Shaping a nanobody against a lipoyl-binding domain-containing protein

A leucine just beyond a glycine-containing loop marks this site on a lipoyl-binding domain-containing protein from Anaerolineae. The binder is a nanobody. All structures and outcomes here, including any gain or loss of binding, are computed rather than measured.

Target sequence: MEKYRVFIGENEYLIEIDGDRIWINGQPIYAGIHFLNENGLFMVEKDTGKREFYIEPQEDGTYRVITRGLQVDAVVESEKGRSKKRAEKKEAGAITAPIPGVVTNILVEAGDAVEHNQVLVVLESMKMLMEFRGPFDGLVEKVAVTKGQKVEKGDEMVRIKKVER

Starting nanobody: QVQLQESGGGLVQPGGSLRLSCAASGSLDGILAIGWYRQVPGKERELVATIPSDVLRMFADSARGRFTISRGNAKNTVYLQMNNLKPEDTAVYYCWSLQLLRGLVETWGQGTQVTVSS

Here is the predicted structure of the unmutated complex.
Amino acid sequence: MEKYRVFIGENEYLIEIDGDRIWINGQPIYAGIHFLNENGLFMVEKDTGKREFYIEPQEDGTYRVITRGLQVDAVVESEKGRSKKRAEKKEAGAITAPIPGVVTNILVEAGDAVEHNQVLVVLESMKMLMEFRGPFDGLVEKVAVTKGQKVEKGDEMVRIKKVER
Amino acid sequence: QVQLQESGGGLVQPGGSLRLSCAASGSLDGILAIGWYRQVPGKERELVATIPSDVLRMFADSARGRFTISRGNAKNTVYLQMNNLKPEDTAVYYCWSLQLLRGLVETWGQGTQVTVSS
């Protein structure tokens, strides 16, 4: 029996694993979990269907989980080596590809002024369009991709420099 | 648990626009995602658009370039702006939310009919 504490935002979940059996906060979860490729793609199979998940370990020990309509960051703590760590901002303004995909649109150029929530770049992945928006008001410092370019997870696409007063 | 109420559906001509609204109330704890699905009779519900975070929006390919999704000011309201509507967009549109409470809890609104025909 393995036990983990998983934190998503301010919420904490107790995960218990015994072979193929999984409990979340004491509730049994009946699912098949299949590793599909070395890029961290998984398929979760339940009675009601199948869903693909991309799970990426981060440098700070957190895990990023992406699926259709969902993106969350999770902190996982085990009995042995544990790090209870809130996500730190790494490079504020660096917009990186969270999963492999193709750049379909770029709406900014280096030197442009941008506002919070302004659409910067669009990525197609998992048969979905992912619009990335400015995290704050600032200037476009760098555009590192071109339309039609294939990107891998972690590839920087756009960098925004915050304008301070 | 969250409670969801849609509005804004109706009849529109091809090329027209509609704006759907989803009001969220009740418990908003543990929300992982909120957005829109649609269902054509005889088919399964399909994703249209969601808001996973402040800086990310996700759309089905069928919505490419025509739909936008946004939140209202300091409100528990989500909007789907649908432009350049086509007959293929005819469906019941559902507001949808996923919460992680003691387990995963899906919540659906009652649906609002969108009909695109001349």

Numbering runs sequentially along each chain, without an antibody scheme, and substitutions are always in the binder. The leucine is target Leu70, initially met by binder Leu32 and Pro52. Binder Val55, Arg57 and Phe59, in the CDR2 loop, form backbone hydrogen bonds with target Arg133, Glu131 and Leu129 respectively, like neighboring strands in a sheet. Each variant is built on the best design so far and compared with it.

What does Phe59→Val in CDR2 do?

Prediction: The variant ranks lower. Phe59 pairs with the backbone of target Leu129 and rests against Glu131, whereas the valine version has no reliable placement on the target. Valine suits strands, but is probably too short to replace the ring's packing.

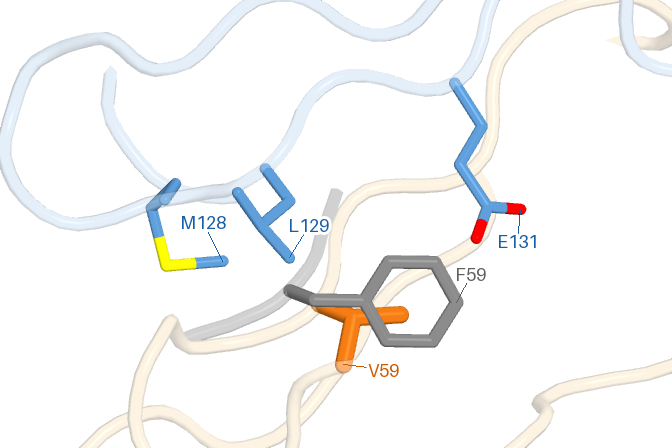
Phe59→Val near target Met128, Leu129 and Glu131, with the old side chain gray, the new one orange and target residues blue. In every panel, a dashed line is a polar contact in that particular model; the description keeps to bonds found in a majority of the models.

How do Arg57→Leu and Phe59→Tyr in CDR2 fare with Leu98→Tyr in CDR3?

Prediction: The calculation disfavors them. Leucine removes a positive charge beside target Arg133, and the tyrosines put rings at positions that faced target Glu131 and Leu70. Plausible as that sounds, no convincing complex emerges, and the loss cannot be assigned to one substitution.

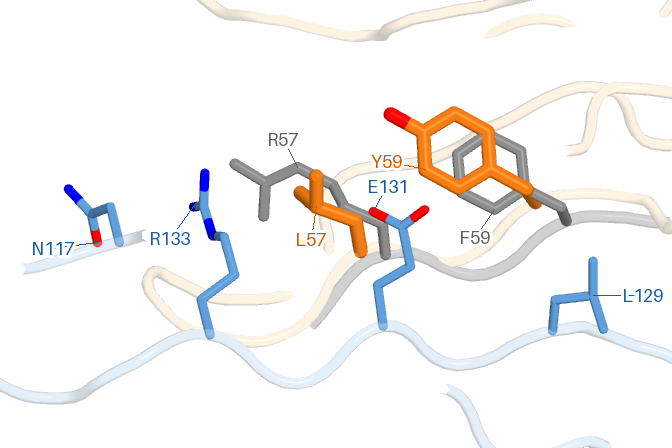
Arg57→Leu and Phe59→Tyr near target Leu129, Glu131 and Arg133.

What about Val55→Asp, earlier in CDR2?

Prediction: It is expected to hurt. Val55 bonds to the backbone of target Arg133 and leans on Pro135; with aspartate, the docking becomes uncertain. A carboxylate might seem suited to a nearby arginine, but it is likely a poor partner for the nonpolar proline ring.

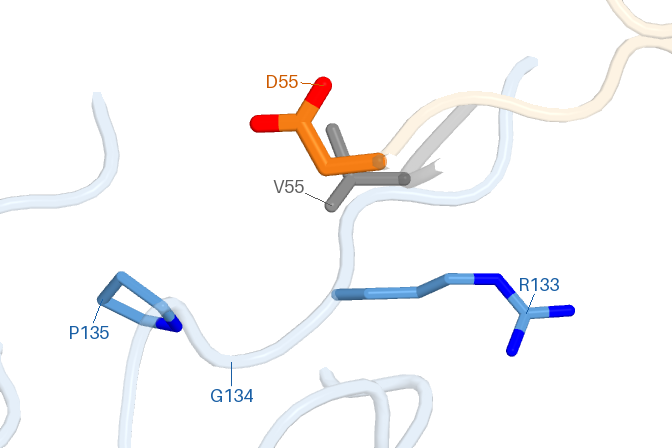
Val55→Asp beside target Arg133, Gly134 and Pro135.

Does Pro52→Leu in CDR2 make a difference?

Prediction: The ranking is essentially unchanged. Proline sits against target Leu70, while leucine only grazes Leu36 and Asn37. Binder Thr50 loses its hydrogen bond to target Gly69, and binder Leu100 leaves target Tyr13. The contacts do not explain the tie, and the starting design stays.

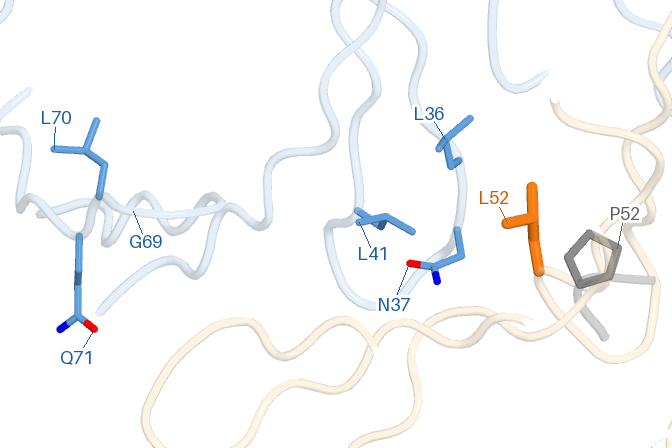
Pro52→Leu with target Leu36, Asn37, Gly69, Leu70 and Gln71.

How does Phe59→His compare?

Prediction: This is a poorer predicted binder, with no dependable binding geometry. Histidine keeps a ring, but a smaller, more polar one. Taken with the valine result, this suggests that a broad ring is useful against target Glu131.

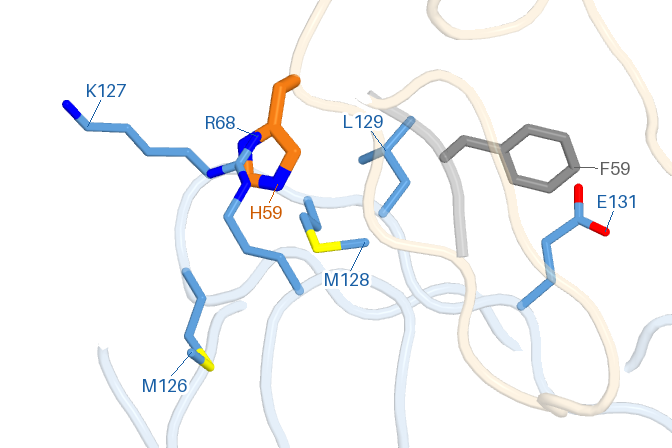
Phe59→His, overlaid on the earlier design's pose, near target Met128, Leu129 and Glu131.

What happens with Leu32→Val in CDR1 plus Met58→Gly and Phe59→Val in CDR2?

Prediction: The modelled interface deteriorates. Leu32 meets target Leu70 and Val72, and Met58 meets Gly69, Met128 and Met130. All the replacements remove nonpolar bulk, and the variant finds no clear seat. Since Val59 already ranks lower alone, the effects of the other two remain unknown.

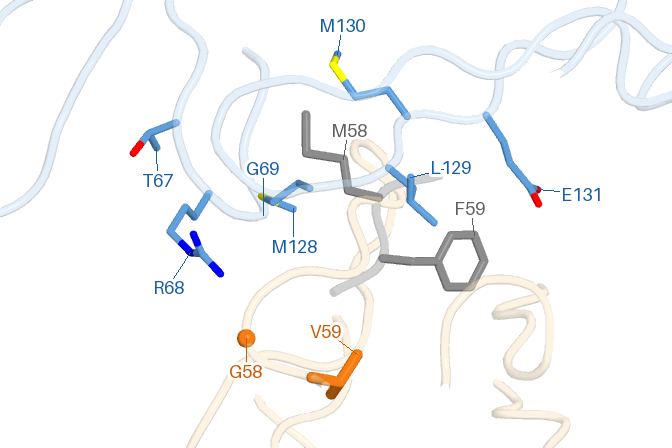
Met58→Gly and Phe59→Val, overlaid on the earlier pose, near target Gly69, Met128, Met130 and Glu131.

Where do Thr50→Leu, Arg57→Asp and Phe59→Ala, all in CDR2, leave the design?

Prediction: It ranks lower, and its position on the target is unresolved. Leucine lacks the hydroxyl with which Thr50 bonds to the target Gly69 backbone, and alanine removes the ring at 59. Aspartate could attract target Arg133, but might also repel Glu131. These effects cannot be separated.

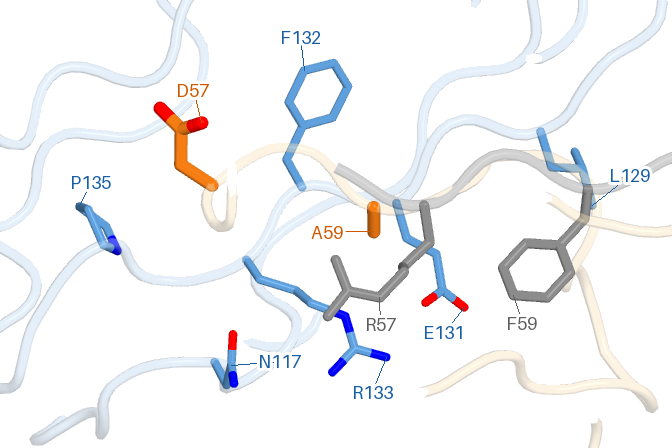
Arg57→Asp and Phe59→Ala, overlaid on the earlier pose, near target Leu129, Glu131 and Arg133.

What is the effect of Leu98→Phe in CDR3?

Prediction: The modelled interface improves. Leu98 only brushes target Leu70, whereas phenylalanine settles against it. The larger, flat side chain probably closes a gap and shields more nonpolar surface from water. Phe98 is carried forward.

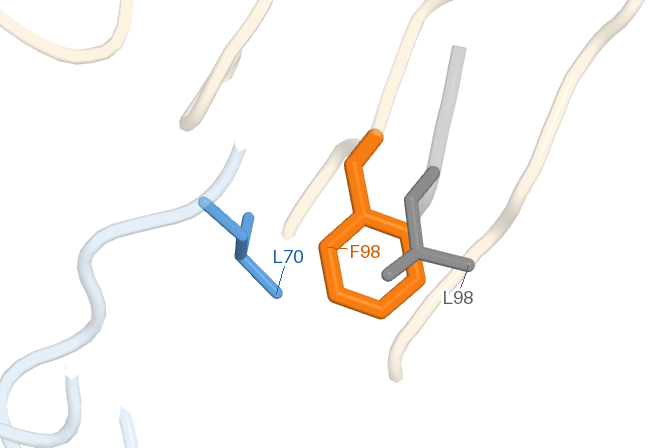
Leu98→Phe beside target Leu70.

How does Val55→Glu fare on this background?

Prediction: It is disfavored by the calculation. Glutamate keeps the backbone bond to target Arg133 but loses valine's packing against Arg133 and Pro135. Neighboring binder Asp54 also loses a hydrogen bond to target His116. Both acids have now ranked lower at 55, suggesting that nonpolar contact matters more here than opposite charge.

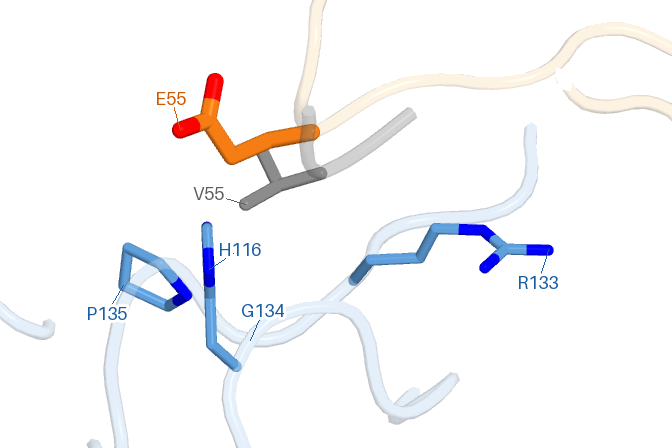
Val55→Glu near target His116, Arg133 and Pro135.

What follows from Leu100→Val in CDR3?

Prediction: This is a better predicted binder. In the best design so far, Leu100 lies against target Ile8, Gly9 and Asn11. Valine keeps Ile8 and Asn11 and exchanges Gly9 for Tyr13. Its compact shape may let the loop sit more snugly by the tyrosine ring. Val100 joins Phe98.

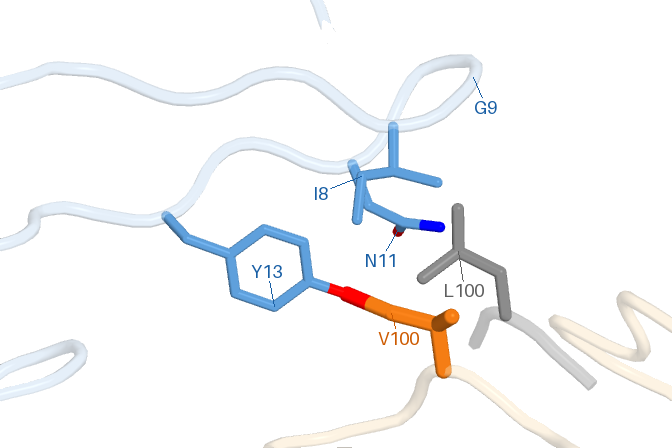
Leu100→Val among target Ile8, Gly9, Asn11 and Tyr13.

How does Asp29→Ser in CDR1 combine with Phe98→Leu and Arg102→Pro in CDR3?

Prediction: The variant ranks far lower. Position 29 has no lasting target contact either way, Leu98 still meets target Leu70, and proline loses the faint contacts of Arg102 with target Tyr13 and Asn25. These small differences do not explain so large a drop. Losing the ring at 98 may contribute, as may proline's constraint on the loop.

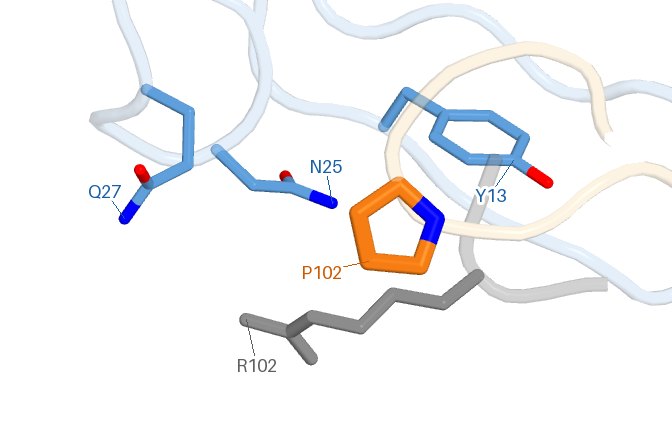
Arg102→Pro near target Tyr13, Asn25 and Gln27.

What do Pro52→Leu, Arg57→Tyr and Phe59→Tyr do together in CDR2?

Prediction: The calculation favors them. Leu52 keeps contact with target Leu70 and adds Gln71. Tyr57 preserves the backbone bond to target Glu131 and, though it no longer packs against that residue, rests on Arg133 without a like charge. Tyr59 retains phenylalanine's contacts.

Nearby, binder Leu47 gains contact with target Gly69, while binder Asp54 meets target His116 and makes a backbone hydrogen bond to Asn117. Binder Leu32 and Leu56 lose target Ile8 and Gln71 respectively. This variant cannot apportion the credit, and all three substitutions are kept.

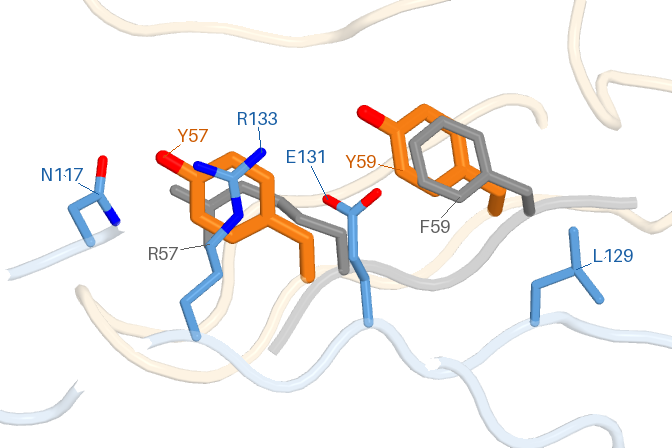
Arg57→Tyr and Phe59→Tyr near target Asn117, Leu129, Glu131 and Arg133.

What comes of Thr50→Lys and Val55→Gly in CDR2 with Arg102→Tyr in CDR3?

Prediction: The modelled interface deteriorates sharply, leaving no trustworthy arrangement of the chains. Lysine puts a long, charged side chain where threonine bonded to target Gly69. Glycine removes the side chain facing target Pro135 and may loosen the paired strand. Arg102 had only skimmed target Asn11, but any of the three could contribute.

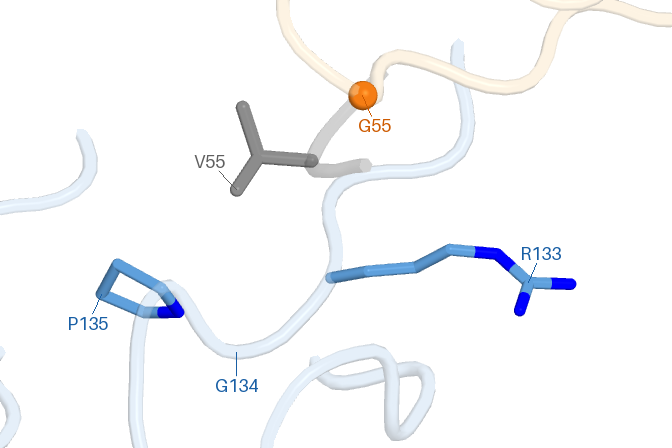
Val55→Gly, overlaid on the earlier pose, beside target Arg133, Gly134 and Pro135.

What if Tyr57→Arg restores the original residue?

Prediction: The variant ranks far lower and no longer docks convincingly. This isolates Tyr57 as important in the current design. A neutral ring can lie against the flat, charged end of target Arg133, whereas another arginine may repel it. Earlier designs did dock with Arg57, so the penalty seems to depend on the surrounding residues.

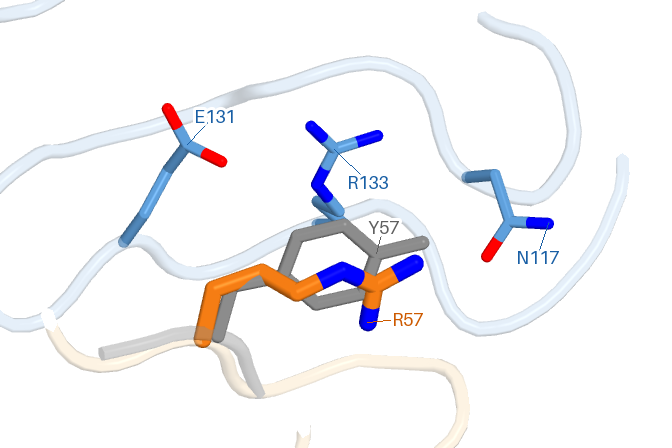
Tyr57→Arg near target Asn117, Glu131 and Arg133.

How does Arg102→His in CDR3 fare alone?

Prediction: It is expected to hurt. A glancing contact with target Asn11 becomes an equally faint one with Tyr13. Farther away, binder Leu52 loses target Gln71, and binder Asp54 loses its bond to target Asn117. The local contacts explain little, so the effect may be indirect.

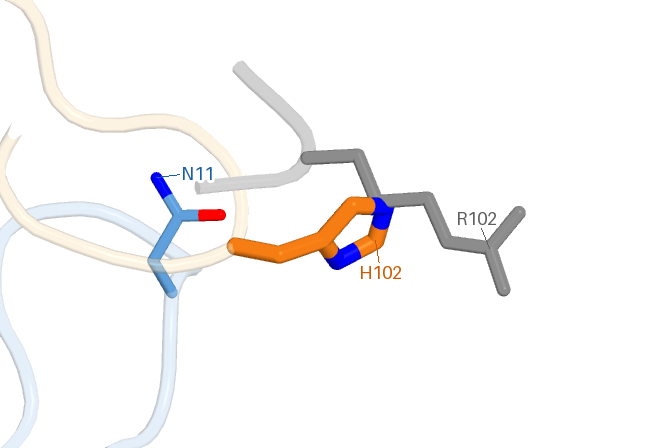
Arg102→His near target Asn11.

And Leu101→Phe, next door?

Prediction: The result is a poorer predicted binder. Leu101 makes a backbone hydrogen bond to target Asn11, which phenylalanine scarcely reaches. Binder Phe98 gains target Val72, but binder Leu47, Asp61 and Leu104 lose their respective links to target Arg68, Lys127 and Tyr13. The bulkier ring may shift CDR3 and, with it, the nanobody's seating.

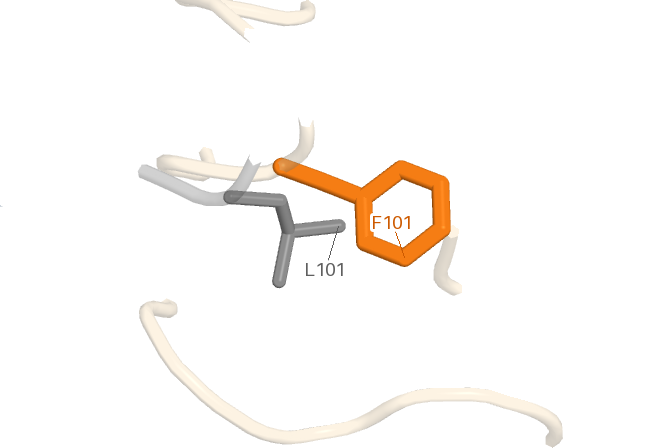
Close-up of Leu101→Phe in the binder.

What does Trp96→Gln do at the base of CDR3?

Prediction: It ranks lower. Tryptophan covers target Leu70, while glutamine has no persistent target contact. Binder Leu32 picks up Leu70, but binder Thr50, Leu52 and Asp61 lose their links to target Gly69, Gln71 and Lys127. A smaller polar side chain is probably a poor substitute for the broad ring.

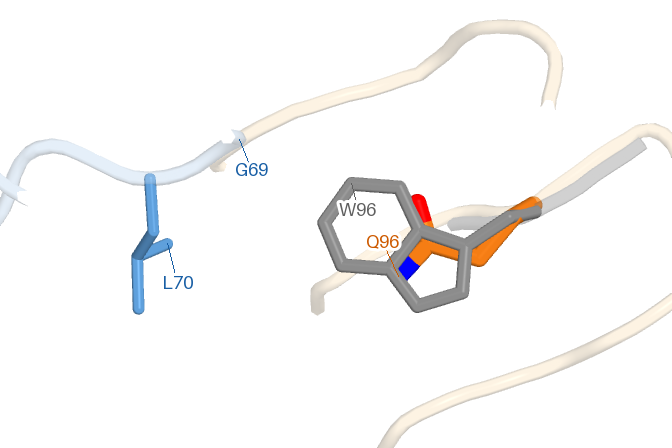
Trp96→Gln beside target Gly69 and Leu70.

The best design overall carries Pro52→Leu, Arg57→Tyr, Phe59→Tyr, Leu98→Phe and Leu100→Val. It ranks far above the start, and its predicted interface is moderately confident.

Final nanobody: QVQLQESGGGLVQPGGSLRLSCAASGSLDGILAIGWYRQVPGKERELVATILSDVLYMYADSARGRFTISRGNAKNTVYLQMNNLKPEDTAVYYCWSFQVLRGLVETWGQGTQVTVSS

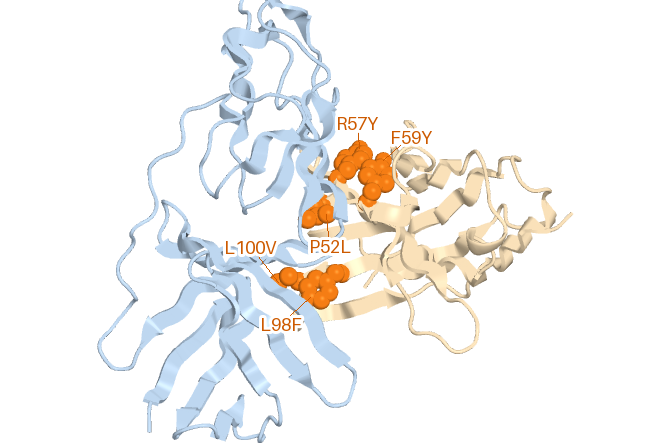
The final complex, with the target pale blue, the binder pale orange and side chains that differ from the start as orange spheres.

The predictions favor a CDR2 that pairs its backbone with target Leu129, Glu131 and Arg133. Along it, they prefer valine at binder 55 against target Pro135, tyrosine at 57 against Arg133, and phenylalanine or tyrosine at 59 against Glu131. Binder Leu56 and Met58 cover target Met128, Met130 and Phe132, binder Thr50 bonds to target Gly69, and framework Arg64 forms a salt bridge with target Glu124, though none of these binder residues is varied alone.

Around target Leu70, the calculation favors large rings at binder 96 and 98, with Leu52 alongside. Near target Ile8 and Asn11, it prefers compact Val100 and retention of Leu101 and Arg102. The choices to avoid, on these predictions, are acids at 55, a return to arginine at 57, valine or histidine at 59, glutamine at 96, phenylalanine at 101 and histidine at 102.